# Fitting a nanobody to shikimate kinase

The site on this shikimate kinase from Tersicoccus poses an awkward chemical problem. Oily and aromatic side chains lie among charged ones, spread across helices, loops and a strand. A binder has to cover the greasy parts without cutting polar groups off from water and leaving them unpartnered.

The target sequence: MRRHPPAPPAALLKPVVIIGPMAAGKSFLGMWMADLFGYTFIDADQVIVSRHGSIQEIFIEQGEERFRELERQTICDLLGEHRLPPHDVHANAAGADSGALILSVGGGAPMNPAVAHALAQTVVVYLQTDLDTVLPRISGSFTRPMLRPDPRRRWSELYEQRRPTFERLADITLDVPGRPIHDIAIELNNRLLHWEENA

The starting nanobody: QVQLQESGGGLVQAGGSLRLSCAASGSTSNLFAMGWYRQAPGKQRELVAHSLNDGYTYYADSVKGRFTISRDNAKNTVYLQMNSLKPEDTAVYYCNAKAMGRNYRVESYWGQGTQVTVSS

Computed backbone of the complex, before any changes:
Amino acid sequence: MRRHPPAPPAALLKPVVIIGPMAAGKSFLGMWMADLFGYTFIDADQVIVSRHGSIQEIFIEQGEERFRELERQTICDLLGEHRLPPHDVHANAAGADSGALILSVGGGAPMNPAVAHALAQTVVVYLQTDLDTVLPRISGSFTRPMLRPDPRRRWSELYEQRRPTFERLADITLDVPGRPIHDIAIELNNRLLHWEENA
Amino acid sequence: QVQLQESGGGLVQAGGSLRLSCAASGSTSNLFAMGWYRQAPGKQRELVAHSLNDGYTYYADSVKGRFTISRDNAKNTVYLQMNSLKPEDTAVYYCNAKAMGRNYRVESYWGQGTQVTVSS
Repeated sequence: MRRHPPAPPAALLKPVVIIGPMAAGKSFLGMWMADLFGYTFIDADQVIVSRHGSIQEIFIEQGEERFRELERQTICDLLGEHRLPPHDVHANAAGADSGALILSVGGGAPMNPAVAHALAQTVVVYLQTDLDTVLPRISGSFTRPMLRPDPRRRWSELYEQRRPTFERLADITLDVPGRPIHDIAIELNNRLLHWEENA
Repeated sequence: QVQLQESGGGLVQAGGSLRLSCAASGSTSNLFAMGWYRQAPGKQRELVAHSLNDGYTYYADSVKGRFTISRDNAKNTVYLQMNSLKPEDTAVYYCNAKAMGRNYRVESYWGQGTQVTVSS
């Protein structure tokens, strides 16, 4: 089987934002896109953690409304920097190309009208998945605040509530179940490269 | 800012076991993932296993049930226990760490690699 070198990252003027249900693998995909193709990757939940501490503790101590306001502020600040300047992209790897920003956001973020509005100026990538695929990720030693008291049931309920919004916002939909992350990353890169050609 | 030191590679017969270790040092407060990749001659580097700070783990299908990733957060060290080794597991194994860097950008840090050779 003949193998081609990985394609370079797309040089989109817009950020790429990965949405989808909790534990769909949004951050894993973003990390793979950076590793394979040289995209710049930011994880919005990790920015929240860096600024404000544990998401679980925020939920418990200050409530969901407070977390959603911090989430909105963080995402809008990151996107409001307008196609993050490429001035530091080469610092991430020797000879790395200047690729589009890929931002992963939490599963509830697109439900906020201000966030959904900001996403209109981005390329929205929706990771479509199912309970069986995510179950190992939500049943371990950690339980996320939104999934209490029954992670299996709550995950399914939240996804059914949110799915119409994800589908409406998506520019690109990727099916996750049964697929290696490497194959998903290659498909996304190819679709982003063709996005430039057909935009 | 993050340096990775690997150990534990070597030569082993098929069916045997090895345990790889990777210790992170430097600016480790921003680490949120550590794991292992491998690369056989003439092949692309592939993810073997990753462990996130929140305890989630991910394994390539080719190693599920045979390999186990674990972390010692006090030592910023990740381990890969490799059981039931096969000749096709022969590769250079690279430690990888993910950390949030400048402007919140996720950066990868790589070890120099350790050779694992599985003889038939």

Every structure and binding outcome here comes from computation, with nothing measured in a lab. Residues are numbered sequentially along each chain, not by an antibody scheme. At each step, a script mutates the running best, and only improvements are carried forward.

## CDR3 and the target's strand

Binder R105, in the CDR3 loop, rests against target strand residues T40 and I42. Is the nanobody predicted to bind worse after R105→A? No, it is predicted to bind better, and this becomes the running best.

Alanine only grazes the strand, while binder Y56 gains contact with target A23, and binder M100 with target Q46. Removing a long, charged side chain may let the loops settle more comfortably.

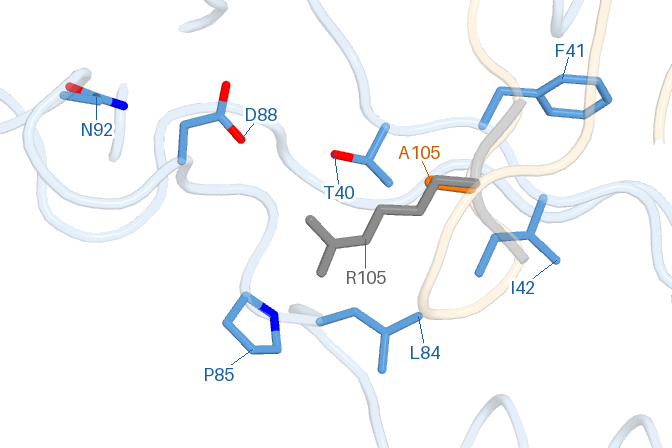
R105→A near target T40, F41 and I42, with the old side chain gray, the new one orange and target residues blue. Only one of the repeated predictions is pictured each time, with dashes for its possible hydrogen bonds; the text follows the consensus of the predictions, so the two can differ.

The next step pairs F32→W, at a CDR1 residue lying against target M31 and Q46, with A105→D beside the strand. Is that a help, a hindrance or neither? A large predicted hindrance, so both are dropped.

The tryptophan also reaches target D43, the aspartate still only brushes the strand, and binder D54 loses its salt bridge to target R144. Either added bulk or added charge could be responsible.

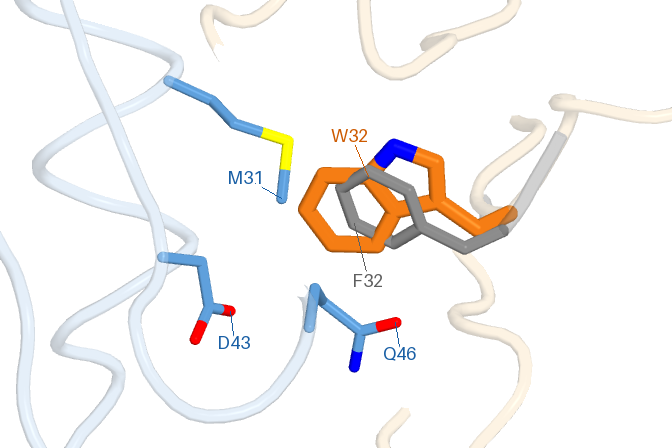
F32→W beside target M31, D43 and Q46.

## Around the target's M31 and D35

Binder K98, in CDR3, leans on target M31 and forms a salt bridge with D35 on the same helix. What does K98→Y do to predicted affinity? It raises it, and the mutation is kept.

Tyrosine retains the M31 contact and hydrogen-bonds to D35. Binder Y37 gains a hydrogen bond to target W32, though binder Y56 leaves target R137. An uncharged polar side chain may suit this spot beside methionine better than a charge that is costly to bury.

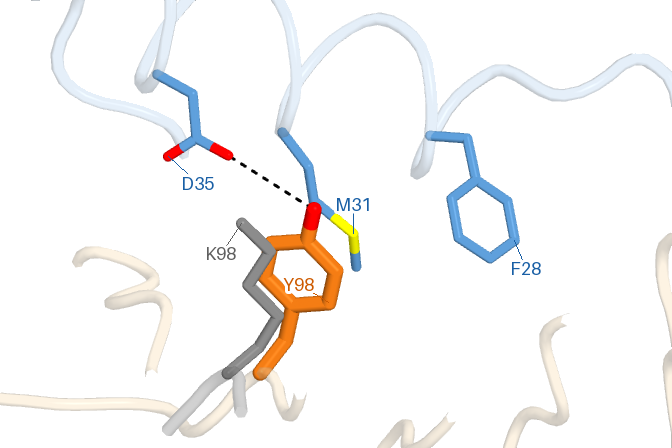
K98→Y with target F28, M31 and D35.

Binder S108, also in CDR3, hydrogen-bonds to target D35 too. Is the effect of S108→V on affinity positive, negative or null? Strongly negative in the model, so serine stays.

Valine finds no stable contact, and the salt bridge from binder D54 to target R144 disappears, despite some new packing elsewhere. Valine cannot supply serine's hydrogen bond, and its branched, oily shape may also fit poorly beside an acid.

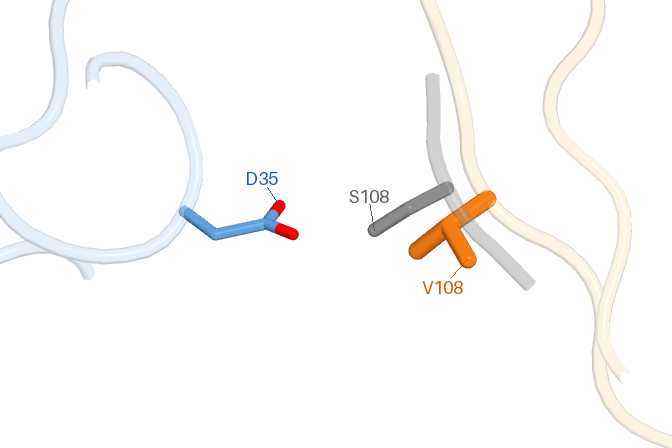
S108→V near target D35.

Binder Y58, in CDR2, covers target G25, F28 and R137, while binder Y98 holds target M31 and D35. Do Y58→H and Y98→D together make a better, worse or equivalent binder? A worse one by prediction, and neither is kept.

The nanobody docks differently, with its H58 against target C76, D77 and E81 and its D98 paired with target R51. Repulsion from target D35 is a plausible cause, but losing the tyrosine at 58 could matter as well.

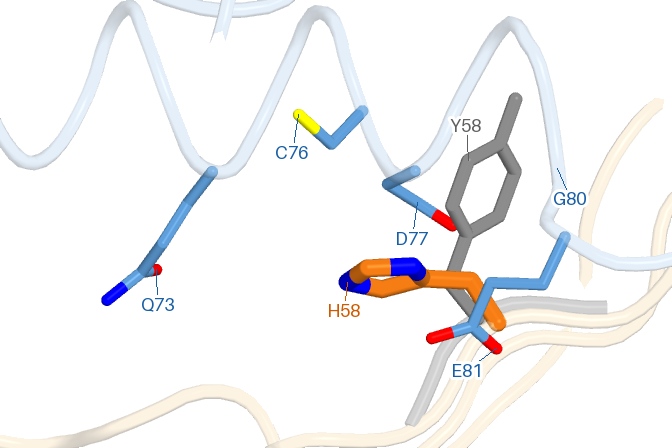
Y58→H with the old binder laid onto the new pose, near target C76, D77 and E81.

## CDR2 between helix and loop

Binder L52 sits against target F28, and binder D54 has a backbone hydrogen bond to target T143 and a salt bridge to R144. Is binding worse after L52→E and D54→E? No, it is predicted to be better, and both join the running best.

E52 hardly meets the target. E54 rests against R144 without the salt bridge and hydrogen-bonds to target Q46, while binder H50 gains contact with target M31. Glutamate's longer reach may help at 54, though the credit cannot be divided.

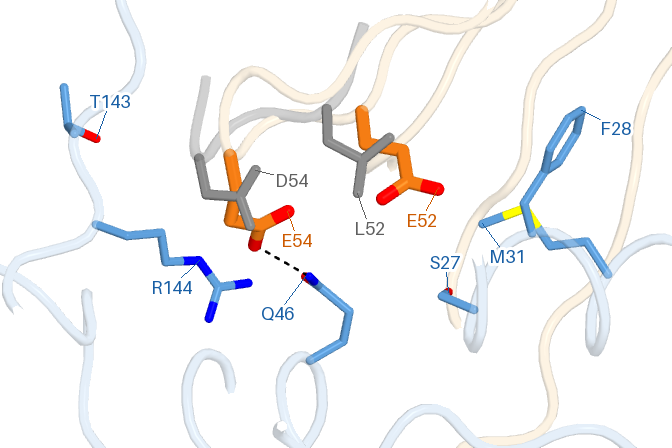
L52→E and D54→E among target F28, Q46, T143 and R144.

Binder E52 now just skims target S27, F28 and M31. What is the verdict on E52→F: help, hindrance or neither? A hindrance to modelled binding, so glutamate stays.

The ring does settle onto S27 and F28, and binder Q44 gains a hydrogen bond to target H182. However, binder F32 and H50 lose target M31, and binder Y98 loses its hydrogen bond to target D35. Filling this space seems to disturb the neighboring fit.

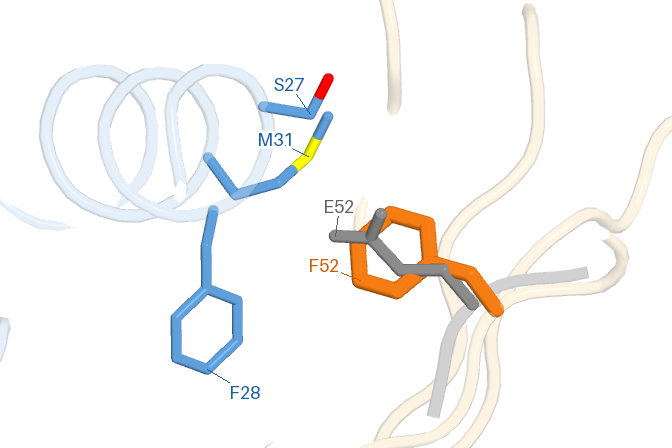
E52→F beside target S27, F28 and M31.

Binder T57 shares a backbone-to-backbone hydrogen bond with target R137. What does T57→I do to computed affinity? It leaves it about the same, and is not adopted.

Isoleucine only brushes target P136 and R137. New packing of binder Y56 on target M22, and of binder Y98 on target D35, may offset the missing bond.

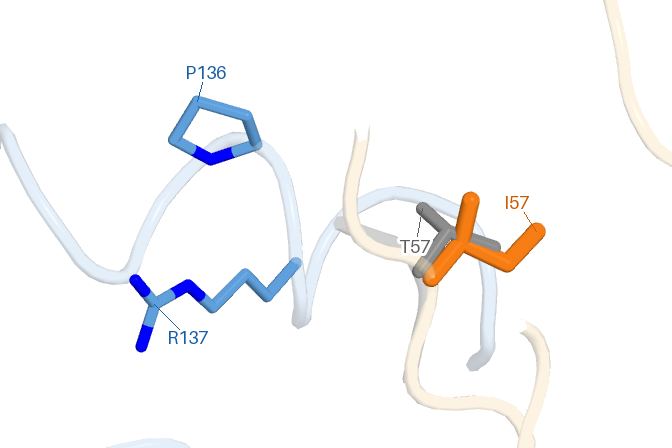
T57→I beside target P136 and R137.

## Along CDR3 and its neighboring loops

Binder N103 makes only glancing contact with target I42. Is the predicted effect of N103→G positive, negative or null? Essentially null, so the running best stands.

Glycine is equally peripheral, and binder Y56 picks up target M22. The asparagine side chain probably contributes little.

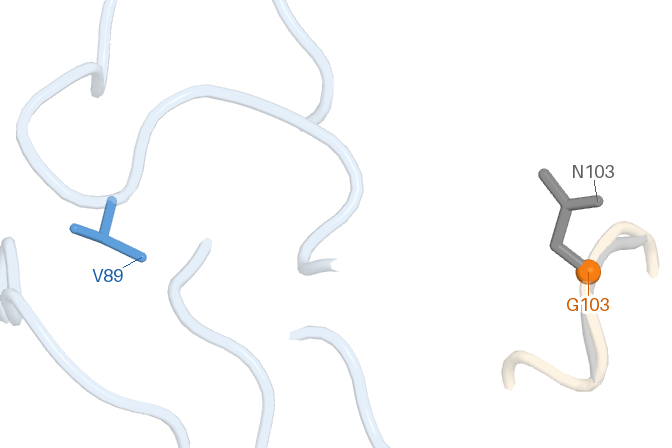
N103→G with target V89.

Binder Y109 has no lasting contact with the target. Does Y109→H give a better, worse or equivalent binder? About equivalent in the prediction, and tyrosine stays.

Histidine finds no partner either, which likely explains the indifference. Added contacts from binder R45 to target M1 and binder Y98 to target D35 bring no clear benefit.

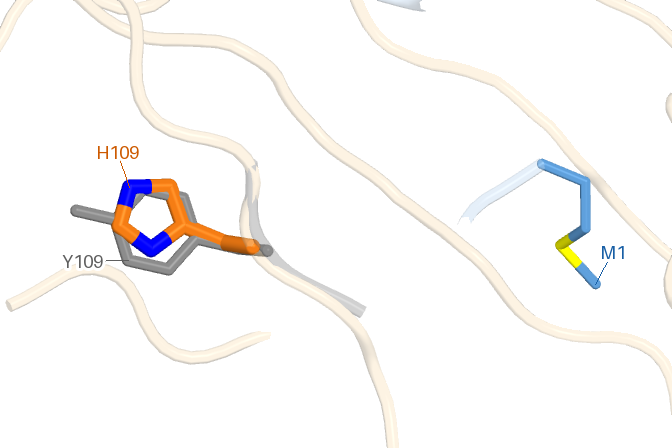
Y109→H with target M1.

Binder Y104 lies on target I42 and V47 and hydrogen-bonds to R51, while binder V106 nestles against target F41, pairing backbone to backbone. Is binding worse after Y104→F and V106→W? Yes, it is predicted to be far worse, and the pair is discarded.

F104 still touches those residues but lacks the hydrogen bond. W106 keeps the backbone pairing and spreads onto target I42, D43 and Q46, while binder H50 loses target M31 and binder M100 loses target V47. The bulky tryptophan may wedge the surfaces apart, though it is not tested alone.

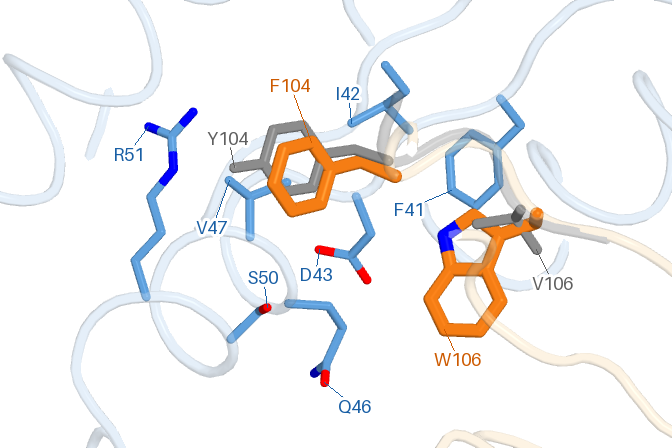
Y104→F and V106→W against target F41, I42, V47 and R51.

In CDR2, binder Y56 touches target A23 and I138, while binder Y98 engages target M31 and D35. Are Y56→G and Y98→W a help, a hindrance or neither? A predicted hindrance, so both tyrosines remain.

Glycine scarcely reaches target R137, and tryptophan covers M31 and D35 without the hydrogen bond. New contacts from binder E54 to target R144 and binder Y104 to target L78 do not compensate. A floppier CDR2 or crowding at 98 could explain the loss.

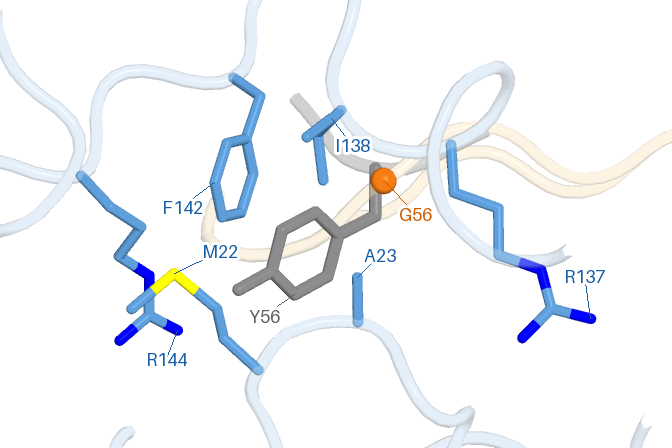
Y56→G near target A23, R137 and I138.

Binder A105 grazes target T40, F41 and I42. What does A105→T do to expected affinity? It leaves it roughly alone, and alanine stays.

Threonine sits more closely against T40. The position seems to accept a small, neutral side chain without rewarding the extra contact.

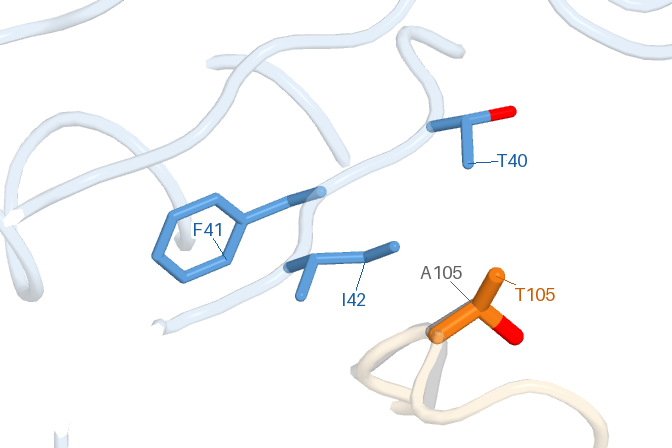
A105→T along target T40, F41 and I42.

Y104→L replaces the binder ring that meets target I42, V47 and R51, and Y109→W replaces one with no steady partner. Is their joint effect positive, negative or null? About null in the model, and neither is carried forward.

Leucine keeps I42 and V47 but gives up the R51 hydrogen bond, W109 stays unengaged, and binder M100 loses target Q46. This suggests that hydrophobic packing is enough at 104, and it casts more suspicion on the earlier tryptophan at 106.

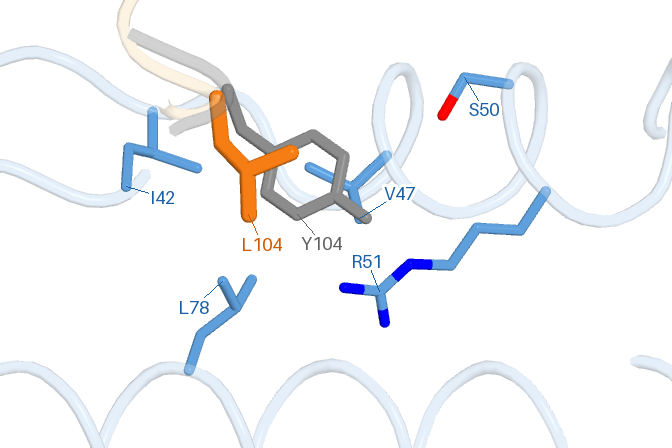
Y104→L beside target I42, V47 and R51.

Binder V106 meets target F41 through both packing and a backbone hydrogen bond. Does V106→D make a better, worse or equivalent binder? A far worse one by prediction, so valine stays.

The pose changes, putting the aspartate against target G25 and S27. Burying a charge against phenylalanine is probably too costly for the original arrangement to hold.

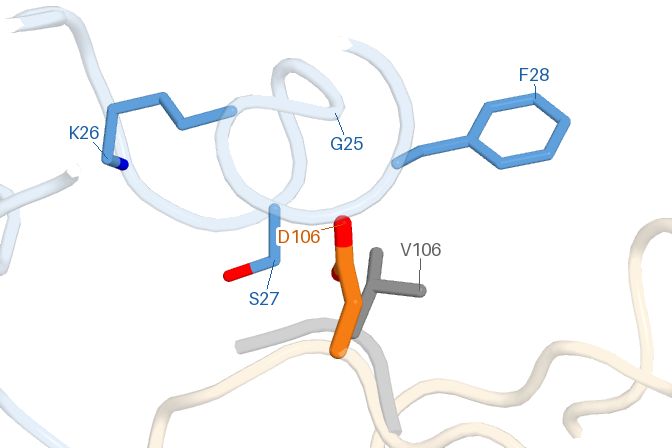
V106→D with the old binder laid onto the new pose, near target G25, K26, S27 and F28.

Binder Y56 still rests on target A23 and I138. Is the nanobody worse after Y56→V? No, it is predicted to bind about the same, and the running best is unchanged.

Valine only skims target A23 and R137, so the ring's packing appears dispensable. Glycine, being much more flexible, may be a different matter.

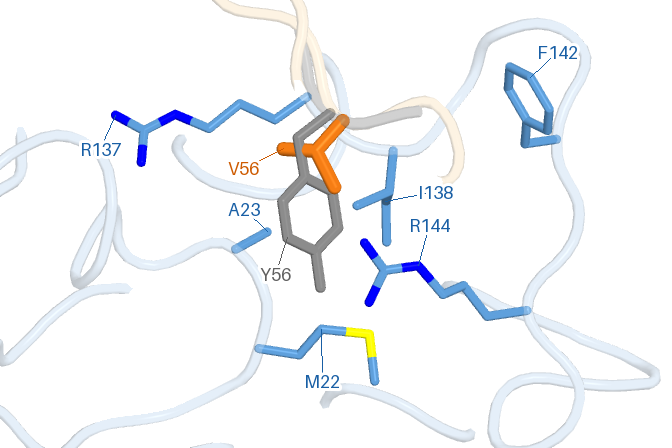
Y56→V near target A23, R137 and I138.

Binder F32 touches target M31 and Q46, and binder Y98 touches target M31 and D35. Do F32→L and Y98→N help, hinder or neither? Neither, really, in the prediction, and they are not kept.

Leucine retains only Q46 and asparagine only M31. Binder H50 loses target M31, binder M100 loses target V47, and binder S108 loses its hydrogen bond to target D35. The contacts do not explain why this costs so little, and they caution against treating either hydrogen bond to D35 as essential.

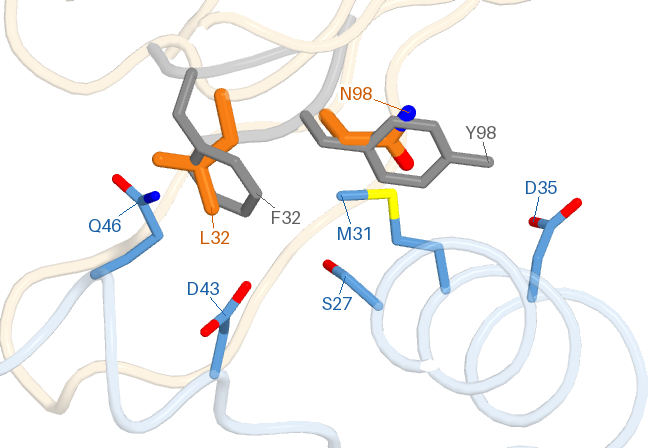
F32→L and Y98→N among target M31, D35 and Q46.

## What this surface wants

The overall best carries R105→A, K98→Y, L52→E and D54→E. It is predicted to bind far better than the start, with a confidently modelled interface.

Its sequence: QVQLQESGGGLVQAGGSLRLSCAASGSTSNLFAMGWYRQAPGKQRELVAHSENEGYTYYADSVKGRFTISRDNAKNTVYLQMNSLKPEDTAVYYCNAYAMGRNYAVESYWGQGTQVTVSS

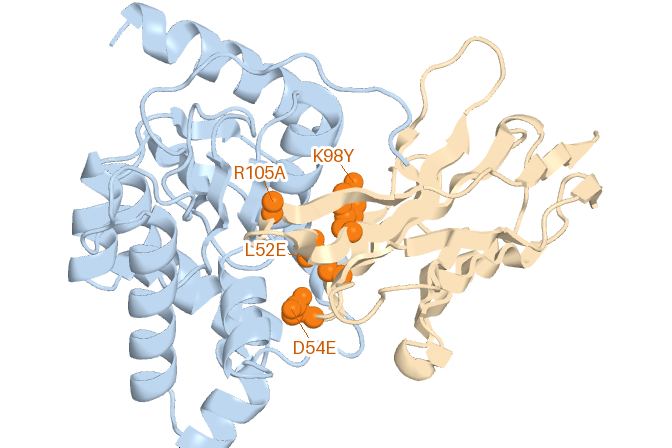
The whole final complex, with the target pale blue, the binder pale orange and side chains that differ from the start as orange spheres.

Along the target's strand, the predictions favor a compact hydrophobic residue at binder position 106, paired through its backbone with target F41. Beside it they favor a small, neutral residue at 105 and a hydrophobic one at 104 to cover target I42 and V47.

Binder F32, Y37, H50, Y58 and Y98 cover the target helix bearing F28, M31, W32 and D35. Here the predictions prefer serine to valine at 108 and tyrosine to lysine at 98, where asparagine is also tolerated alongside leucine at 32. In CDR2 they favor the glutamate pair at 52 and 54. Binder positions 56, 57, 103 and 109 allow some variation.

The predictions argue against aspartate at 106, arginine at 105 and phenylalanine at 52. Tryptophan at 32, 98 or 106 and aspartate at 98 or 105 are also suspect, though each appears only with another mutation. On this surface, a larger side chain that touches more of the target often comes with lost contacts elsewhere.